# Editing a helical minibinder against a CBS domain-containing protein

The binder covers a largely helical surface on its target, a CBS domain-containing protein from Nitrospirota. Leucine, methionine and isoleucine side chains form a nonpolar patch there, bordered by threonines, tyrosines and charged residues.

Target sequence: MRQTEFFMKATDPKTLTVAQLMQDAVIRCTPRTDALTITHMMTHRNIGSLPVVEEDGTLVGIVSEYDLLQAMIDGRDLRKILATEIMSAHPVSVTEEQTLTQIADLFQDRYLTRVPVLRNGKLVGILARRDLLYGYTRASQYWS

Starting minibinder, 63 residues: QSEEEIEELKSEIYELLIVMFENGNISAKTYNKLIDIVATTDSAEILEIILRILIKIMKRASQ

Modelled complex:
């Protein structure tokens, strides 16, 4: 159960935090995961990006569907390339304490659908564009 | 089956690529590369990724 349902009865939608809206069970891969496996994971889970993390949970990048497409256009064999070779190494991220208002423009201006949530560089969650809409819509229904 | 699914995905992608090229959404160079990739791909997962990306590009172009 998300915490948002309990907080939304008394909360201004604009003050909802990333921690209240995020998914904390995050599917991820490692720097040594091959791109074909990443493709399978993205397709099977119907997700457009995959955080790349070290064993200690440190976020080191994100692989997107566009990274996979570009690798294919470049003639690379997805079975032979690794996440670390195609990932975006400095992904846009947010923190648990940021509010819906503070991050809303991020999803509009950058065409991001999912962003990692970090605590001291460690991946602790994922926030999707739909989580913003759900939180804002639900909070607006209860806000008086 | 899997082979039938692959051919259906390829057909859908080809139709979309033609529309995108005619509308100027992609260059002739990109169009030709994607046609070659799609024609030689035997993986439904890869074709699904390609289709999803192309749909996203089309949605952006219509904004």
């Amino acid at each position: 159960m998300r915490q948002t349902e309990f907080f939304m009865k008394a909360t201004d939608p604009k003050t909802l935090t990333v921690a209240q809206l995020m998914q904390d069970a995050v599917i991820r891969c490692t720097p040594r995961t091959d791109a074909l496996t990443i493709t399978h994971m993205m397709t099977h889970r119907n997700i457009g990006s995959l955080p790349v993390v070290e064993e200690d949970g440190t976020l080191v990048g994100i692989v997107s569907e566009y990274d996979l497409l570009q690798a294919m256009i470049d003639g690379r064999d997805l079975r032979k390339i690794l996440a670390t070779e195609i990932m975006s190494a400095h992904p846009v991220s947010v923190t648990e304490e940021q509010t819906l208002t503070q991050i809303a423009d991020l999803f509009q201006d950058r065409y991001l659908t999912r962003v990692p949530v970090l605590r001291n560089g460690k991946l602790v969650g994922i926030l999707a564009r739909r989580d913003l809409l759900y939180g804002y819509t639900r909070a607006s229904q209860y806000w008086s | 089956q899997s082979e039938e699914e692959i051919e259906e995905l390829k057909s859908e992608i080809y139709e979309l690529l033609i529309v995108m090229f005619e509308n100027g959404n992609i260059s002739a160079k990109t169009y030709n590369k994607l046609i070659d990739i799609v024609a030689t791909t035997d993986s439904a997962e890869i074709l699904e990724i390609i289709l999803r990306i192309l749909i996203k590009i089309m949605k952006r172009a219509s904004q």

At the outset, K33, L34 and I37 of binder helix 2 gather around target I73. Helix 3 supplies the rest of the interface, running from binder E45, beside target H40 and T43, to binder R60, beside target Y111.

All structures and binding outcomes here are computed, and none has been checked by experiment. Each mutant carries one edit and is compared with the parent sequence, meaning the best design so far.

## Mutant 1: I49→S

Predicted binding by the I49→S mutant trails that of the parent sequence. Binder I49, in helix 3, rests against target E65, whereas the serine version has no reliably modelled position on the target. Serine is small and polar, so it probably fails to replace the nonpolar surface of isoleucine. I49 stays.

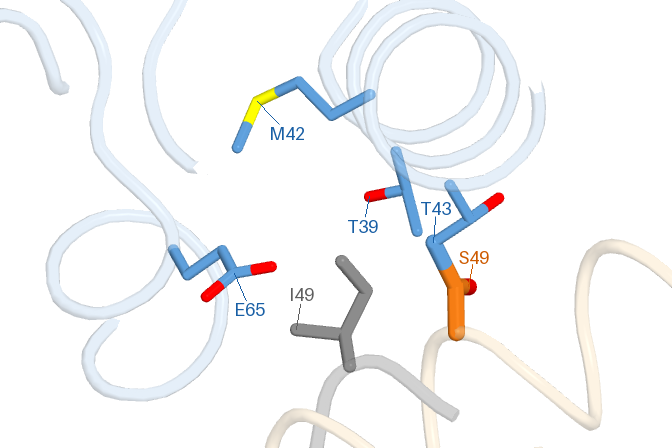
Binder edit I49→S, with the old side chain in gray, the new one in orange, and target T39, M42, T43 and E65 in blue. These views use one predicted model apiece and draw its polar contacts as dashes; the discussion ignores those that don't recur across predictions.

## Mutant 2: R52→H

Relative to the parent sequence, R52→H weakens the predicted association with the target. Binder R52, in helix 3, forms a salt bridge with target E65. The mutant's placement is uncertain, but histidine is shorter and mostly uncharged at neutral pH, making it a plausibly poorer partner for glutamate. The edit is dropped.

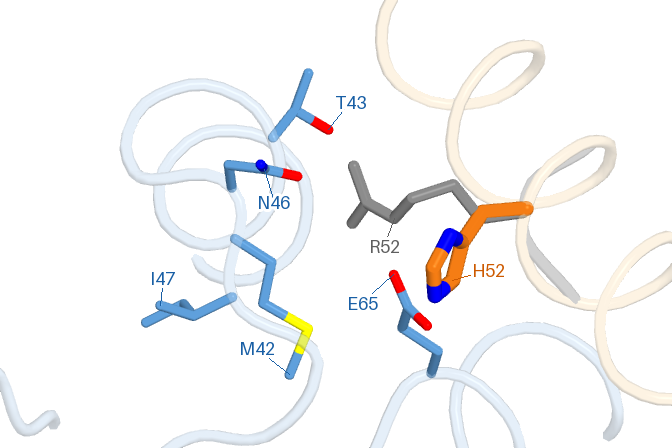
R52→H, overlaid on the parent's pose, near target T43, N46 and E65.

## Mutant 3: I49→V

I49→V appears inconsequential for predicted binding. Where isoleucine meets target E65, valine meets target T39, and binder E45 stops packing against target T43. Valine keeps the branched, nonpolar character that serine lacks, which may be enough here. With no clear gain, the parent sequence stands.

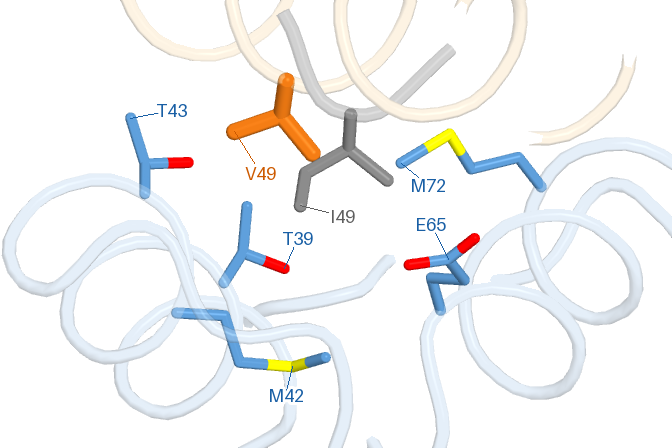
I49→V among target T39, M42, T43, E65 and M72.

## Mutant 4: I49→N

Binding by the I49→N mutant is expected to fall short of that of the parent sequence. No dependable arrangement replaces the packing of isoleucine against target E65. Asparagine is close to valine in size but polar, suggesting that hydrophobicity matters more here than exact volume. I49 is retained.

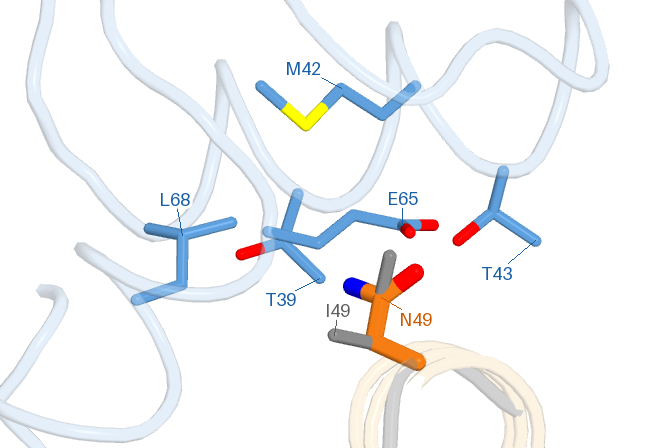
I49→N, overlaid on the parent's pose, with target T39, T43, E65 and L68.

## Mutant 5: I53→N

Compared with the parent sequence, I53→N loosens the modelled association. Binder I53, in helix 3, nestles among target E65, Y66 and L69, while the mutant's contacts cannot be assigned with confidence. An amide would give up water to lie against ring and aliphatic carbons, probably with little return. The edit is discarded.

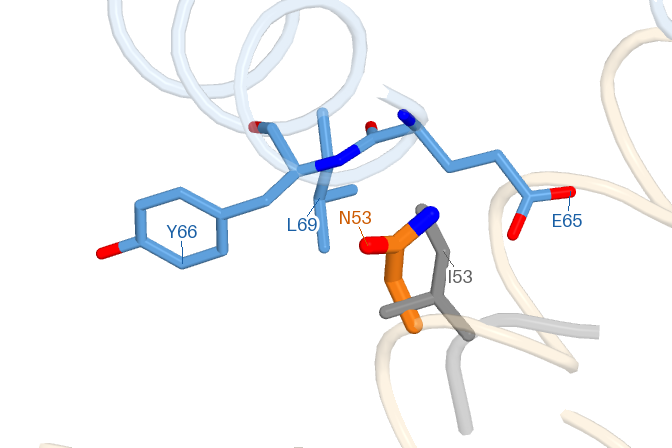
I53→N beside target E65, Y66 and L69.

## Mutant 6: I37→V

I37→V appears beneficial to predicted binding. In binder helix 2, isoleucine touches target M72 and I73, while valine, one carbon smaller, keeps only the M72 contact. The pairing remains nonpolar, but the contacts do not explain the gain. V37 is carried forward in the new parent sequence.

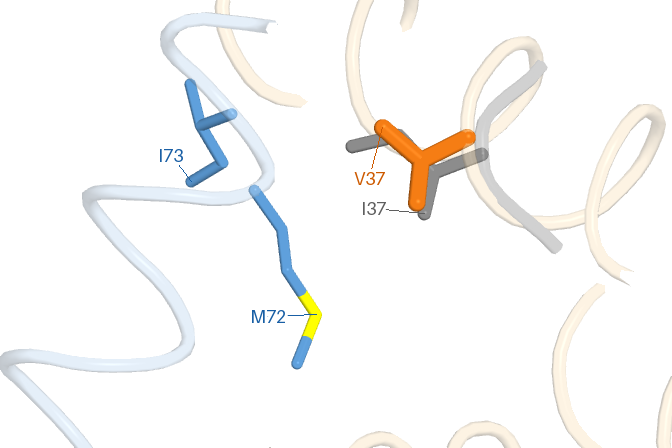
I37→V next to target M72 and I73.

## Mutant 7: I49→E

Computed binding by the I49→E mutant falls far behind that of the parent sequence. In this parent, binder I49 only grazes target T39, M42, T43 and E65, and the glutamate version cannot be placed reliably. Partly burying a carboxylate near target E65 could add charge repulsion to the cost of shedding water. Even a lightly packed position can thus be selective, and I49 stays.

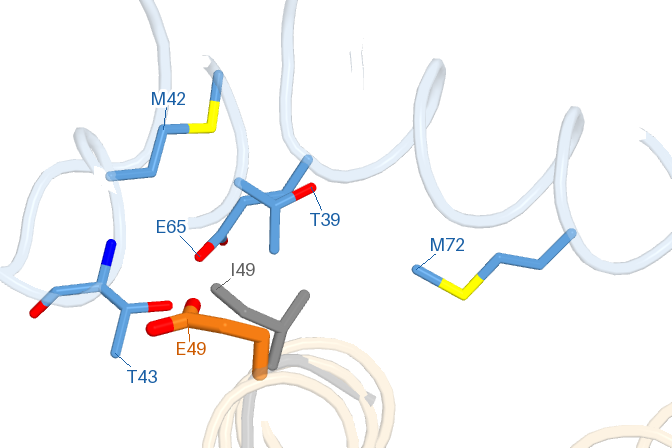
I49→E, overlaid on the parent's pose, near target T39, M42, T43 and E65.

## Mutant 8: I46→W

Relative to the parent sequence, I46→W weakens the predicted association. Binder I46, early in helix 3, fits against target L36 and M72. Tryptophan is also hydrophobic, yet it yields no convincing bound arrangement, perhaps because its rigid double ring is too large for the space. I46 is kept.

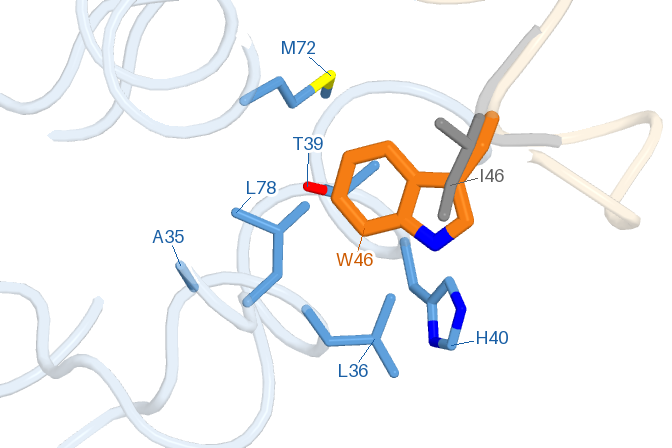
I46→W, overlaid on the parent's pose, among target L36, T39, M72 and L78.

## Mutant 9: I57→V

I57→V seems to make little difference to modelled binding. Binder I57, in helix 3, leans on target Y66, which the shorter valine hardly reaches. Elsewhere, binder I46 gains packing with target L78, binder R52 hydrogen-bonds to the backbone of target I47, and binder R60 gains a backbone hydrogen bond with target R110. These additions may offset the loss. The edit is not adopted.

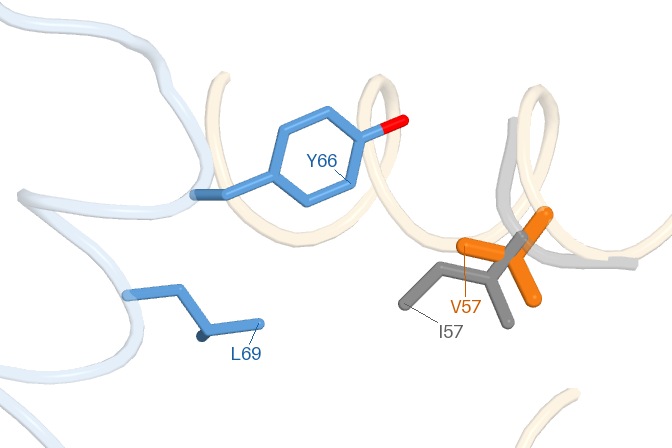
I57→V beside target Y66 and L69.

## Mutant 10: R60→V

Predicted binding by the R60→V mutant resembles that of the parent sequence. Binder R60, near the end of helix 3, lies against target Y111. Valine preserves that contact and also meets target R110, so the positive charge seems dispensable in this pose. The parent sequence is unchanged.

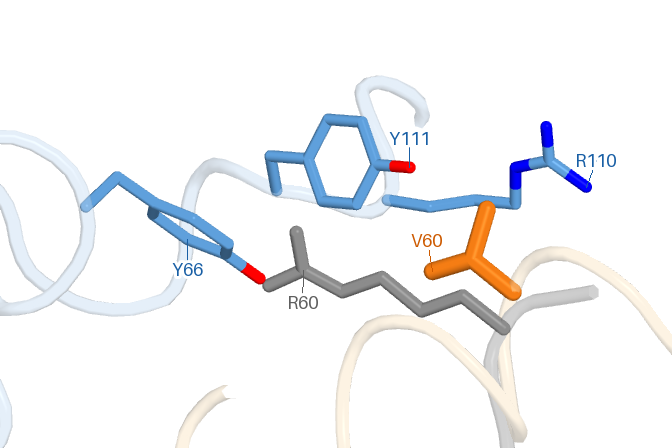
R60→V with target Y66, R110 and Y111.

## Mutant 11: R52→V

Against the parent sequence, R52→V reduces the expected strength of association. Binder R52 here hydrogen-bonds to target N46 as well as pairing with target E65. A valine side chain can do neither, and the mutant's position is unresolved. Together with the histidine result, this suggests a need for reach and positive charge. R52 remains.

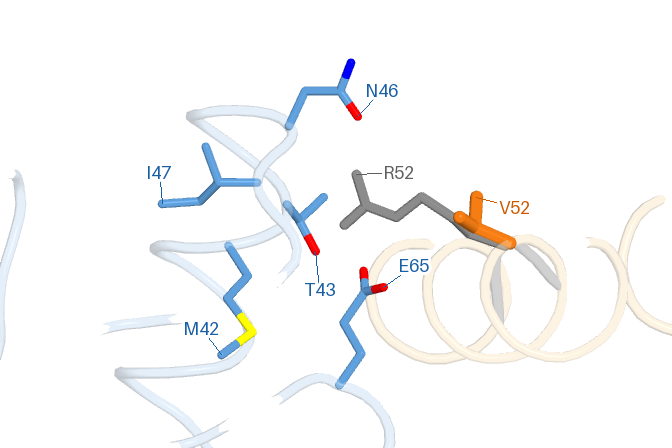
R52→V, overlaid on the parent's pose, near target T43, N46, I47 and E65.

## Mutant 12: I50→K

I50→K appears detrimental to predicted binding. Binder I50, in helix 3, presses against target M72, and no trustworthy complex emerges with lysine. Methionine offers a nonpolar surface with nothing to balance an ammonium group, which likely accounts for the loss. The edit is set aside.

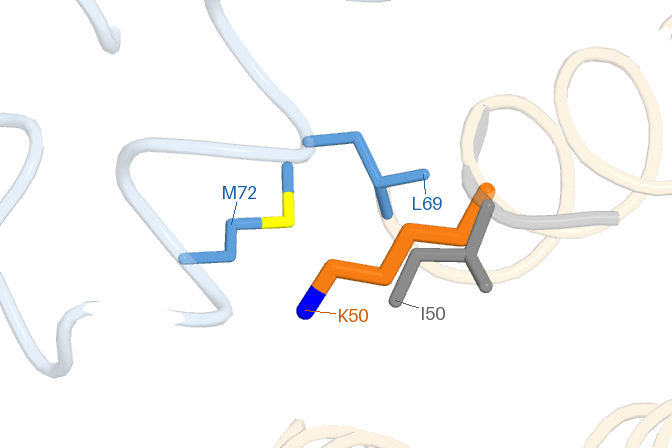
I50→K, overlaid on the parent's pose, beside target L69 and M72.

## Mutant 13: I53→Y

Modelled binding by the I53→Y mutant lags behind that of the parent sequence. Isoleucine sits against target E65, Y66 and L69, but where tyrosine would settle is unclear. Its ring may crowd these neighbours. Since asparagine also fares worse, the site seems to favor a side chain both compact and nonpolar, and I53 stays.

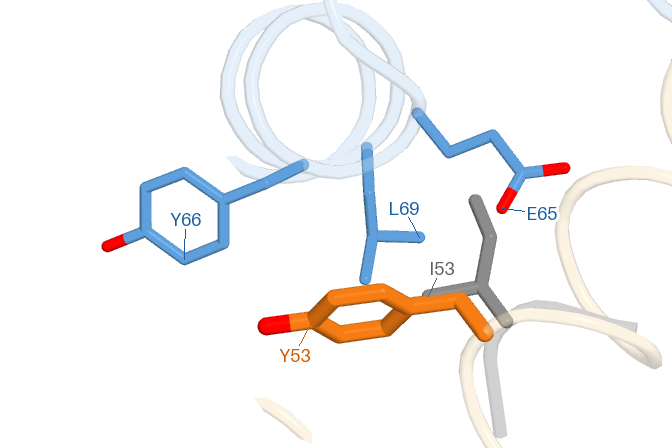
I53→Y among target E65, Y66 and L69.

## Mutant 14: L34→R

Relative to the parent sequence, L34→R greatly weakens the computed association. Binder L34, in helix 2, covers target L69 and I73, a match of aliphatic side chains. The arginine mutant has no well-defined placement. A charged group probably suits this patch poorly and might also disturb packing between the binder's own helices. L34 is retained.

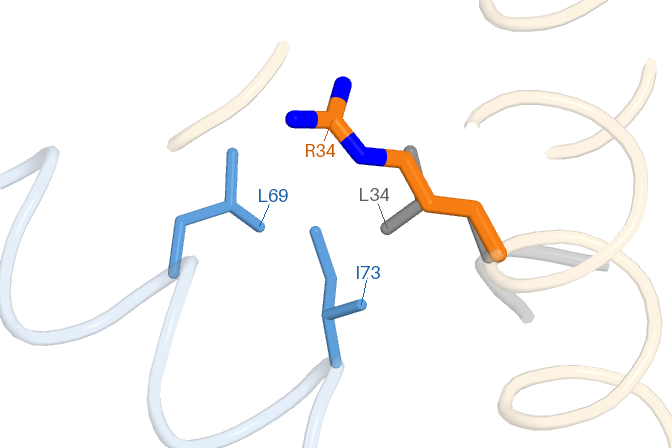
L34→R next to target L69 and I73.

## Mutant 15: R60→F

R60→F appears roughly neutral for predicted binding. Phenylalanine keeps arginine's contact with target Y111 and extends to target R110 and T113. As with valine, touching more of this edge of the site brings no clear reward, perhaps because the contacts are exposed to solvent. The parent sequence keeps R60.

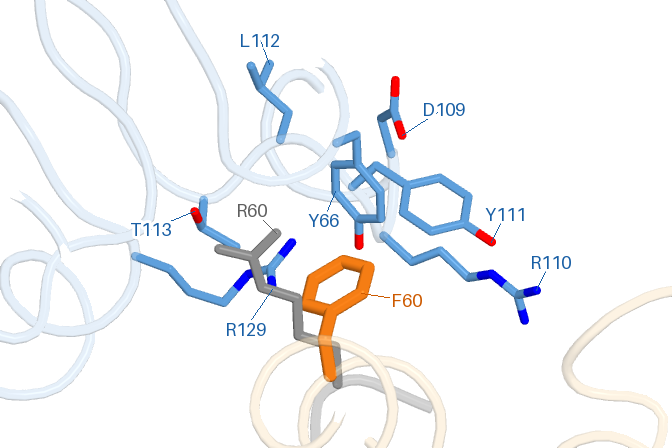
R60→F, with the old binder overlaid on the new pose, near target R110, Y111 and T113.

## Mutant 16: I46→F

Binding by the I46→F mutant is predicted to trail that of the parent sequence. The fit of isoleucine against target L36 and M72 gives way to an uncertain arrangement. Phenylalanine and tryptophan both fare worse despite being hydrophobic, which points to a limit on size or shape. I46 stays.

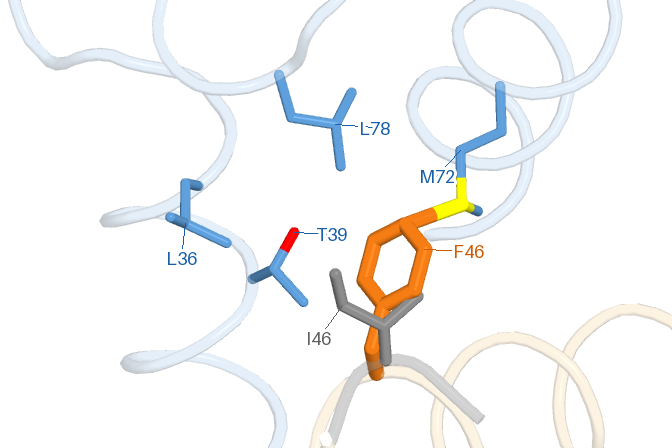
I46→F among target L36, T39, M72 and L78.

## Mutant 17: K56→N

Relative to the parent sequence, K56→N greatly strengthens the predicted association. Binder K56, in helix 3, forms a salt bridge with target E65. Asparagine instead hydrogen-bonds to the backbone of target T43 and rests against target N46.

The binder also shifts on the target. Binder N25 gains a backbone hydrogen bond with target Y66, binder I49 comes against target M72, and binder I57 reaches target E65. Binder E45 gives up its hydrogen bond and packing with target H40. A short, neutral amide may let the helix settle in a way that lysine does not, so the benefit probably reflects the whole rearrangement. N56 joins V37 in the parent sequence.

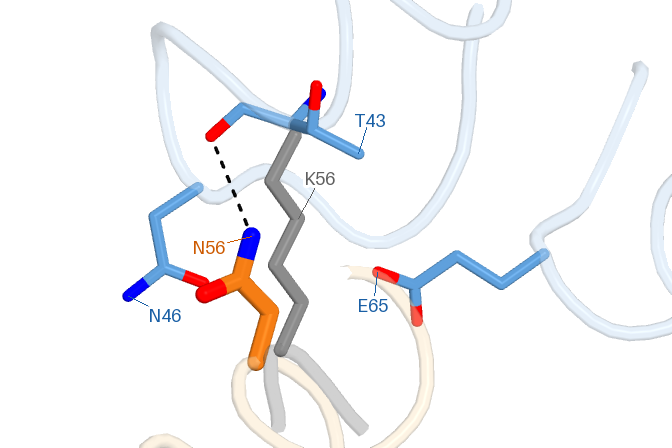
K56→N, with the old binder overlaid on the new pose, near target T43, N46 and E65.

## Mutant 18: I57→V

In the parent sequence carrying N56, I57→V appears highly detrimental to predicted binding. Binder I57 now lies against target E65 and Y66, whereas valine merely brushes E65. The same edit has little effect in mutant 9, where new contacts arise elsewhere. The shifted pose seems to depend more on isoleucine's reach, a reminder that tolerance in one background need not transfer to another. I57 is kept.

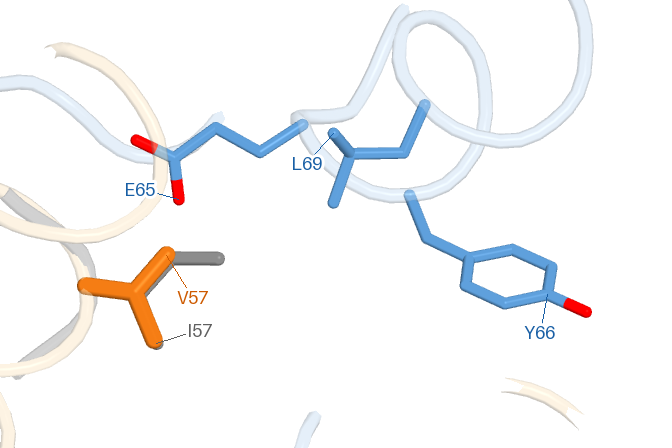
I57→V beside target E65, Y66 and L69.

## The resulting design

The best design overall is mutant 17, which carries I37→V and K56→N. Its interface is modelled with confidence, and its predicted binding is far better than that of the starting design.

Final sequence: QSEEEIEELKSEIYELLIVMFENGNISAKTYNKLIDVVATTDSAEILEIILRILINIMKRASQ

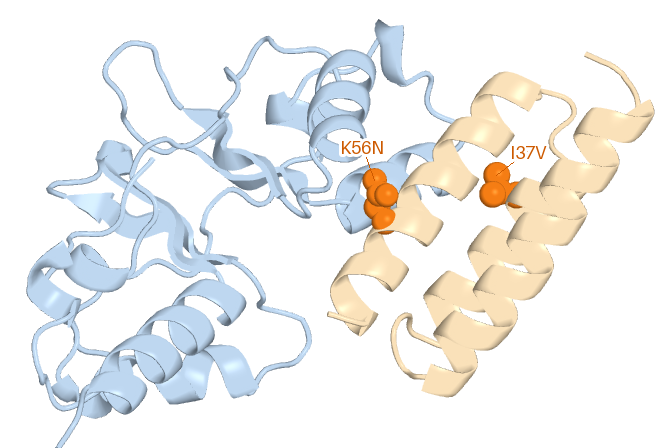
The whole final complex, with the target in pale blue, the binder in pale orange, and the side chains from I37→V and K56→N as orange spheres.

## What this target wants from a binder

The predictions favor medium-sized aliphatic side chains along the target helix that runs through E65 to I73. In the final complex, binder L34 covers target L69 and I73, binder V37 meets target I73, and binder I49 and I50 meet target M72. Binder I53 lies against target E65 and L69, and binder I57 against target E65 and Y66. Valine is preferred to isoleucine at binder position 37 and tolerated at 49 in the starting design, but position 57 calls for isoleucine once N56 is present.

Along the polar border, the predictions favor asparagine at binder position 56, bonded to the backbone of target T43. Arginine is preferred at binder position 52, while position 60 also accepts valine or phenylalanine. Both findings predate the shift in pose and may not carry over: binder R52 ends up against target T43, while binder R60 hydrogen-bonds to target N46 and takes up the salt bridge with target E65.

The binder edits to avoid, by these predictions, are polar residues at 49 or 53, aromatic rings at 46 or 53, and charges on the nonpolar face, such as lysine at 50 and especially arginine at 34 or glutamate at 49.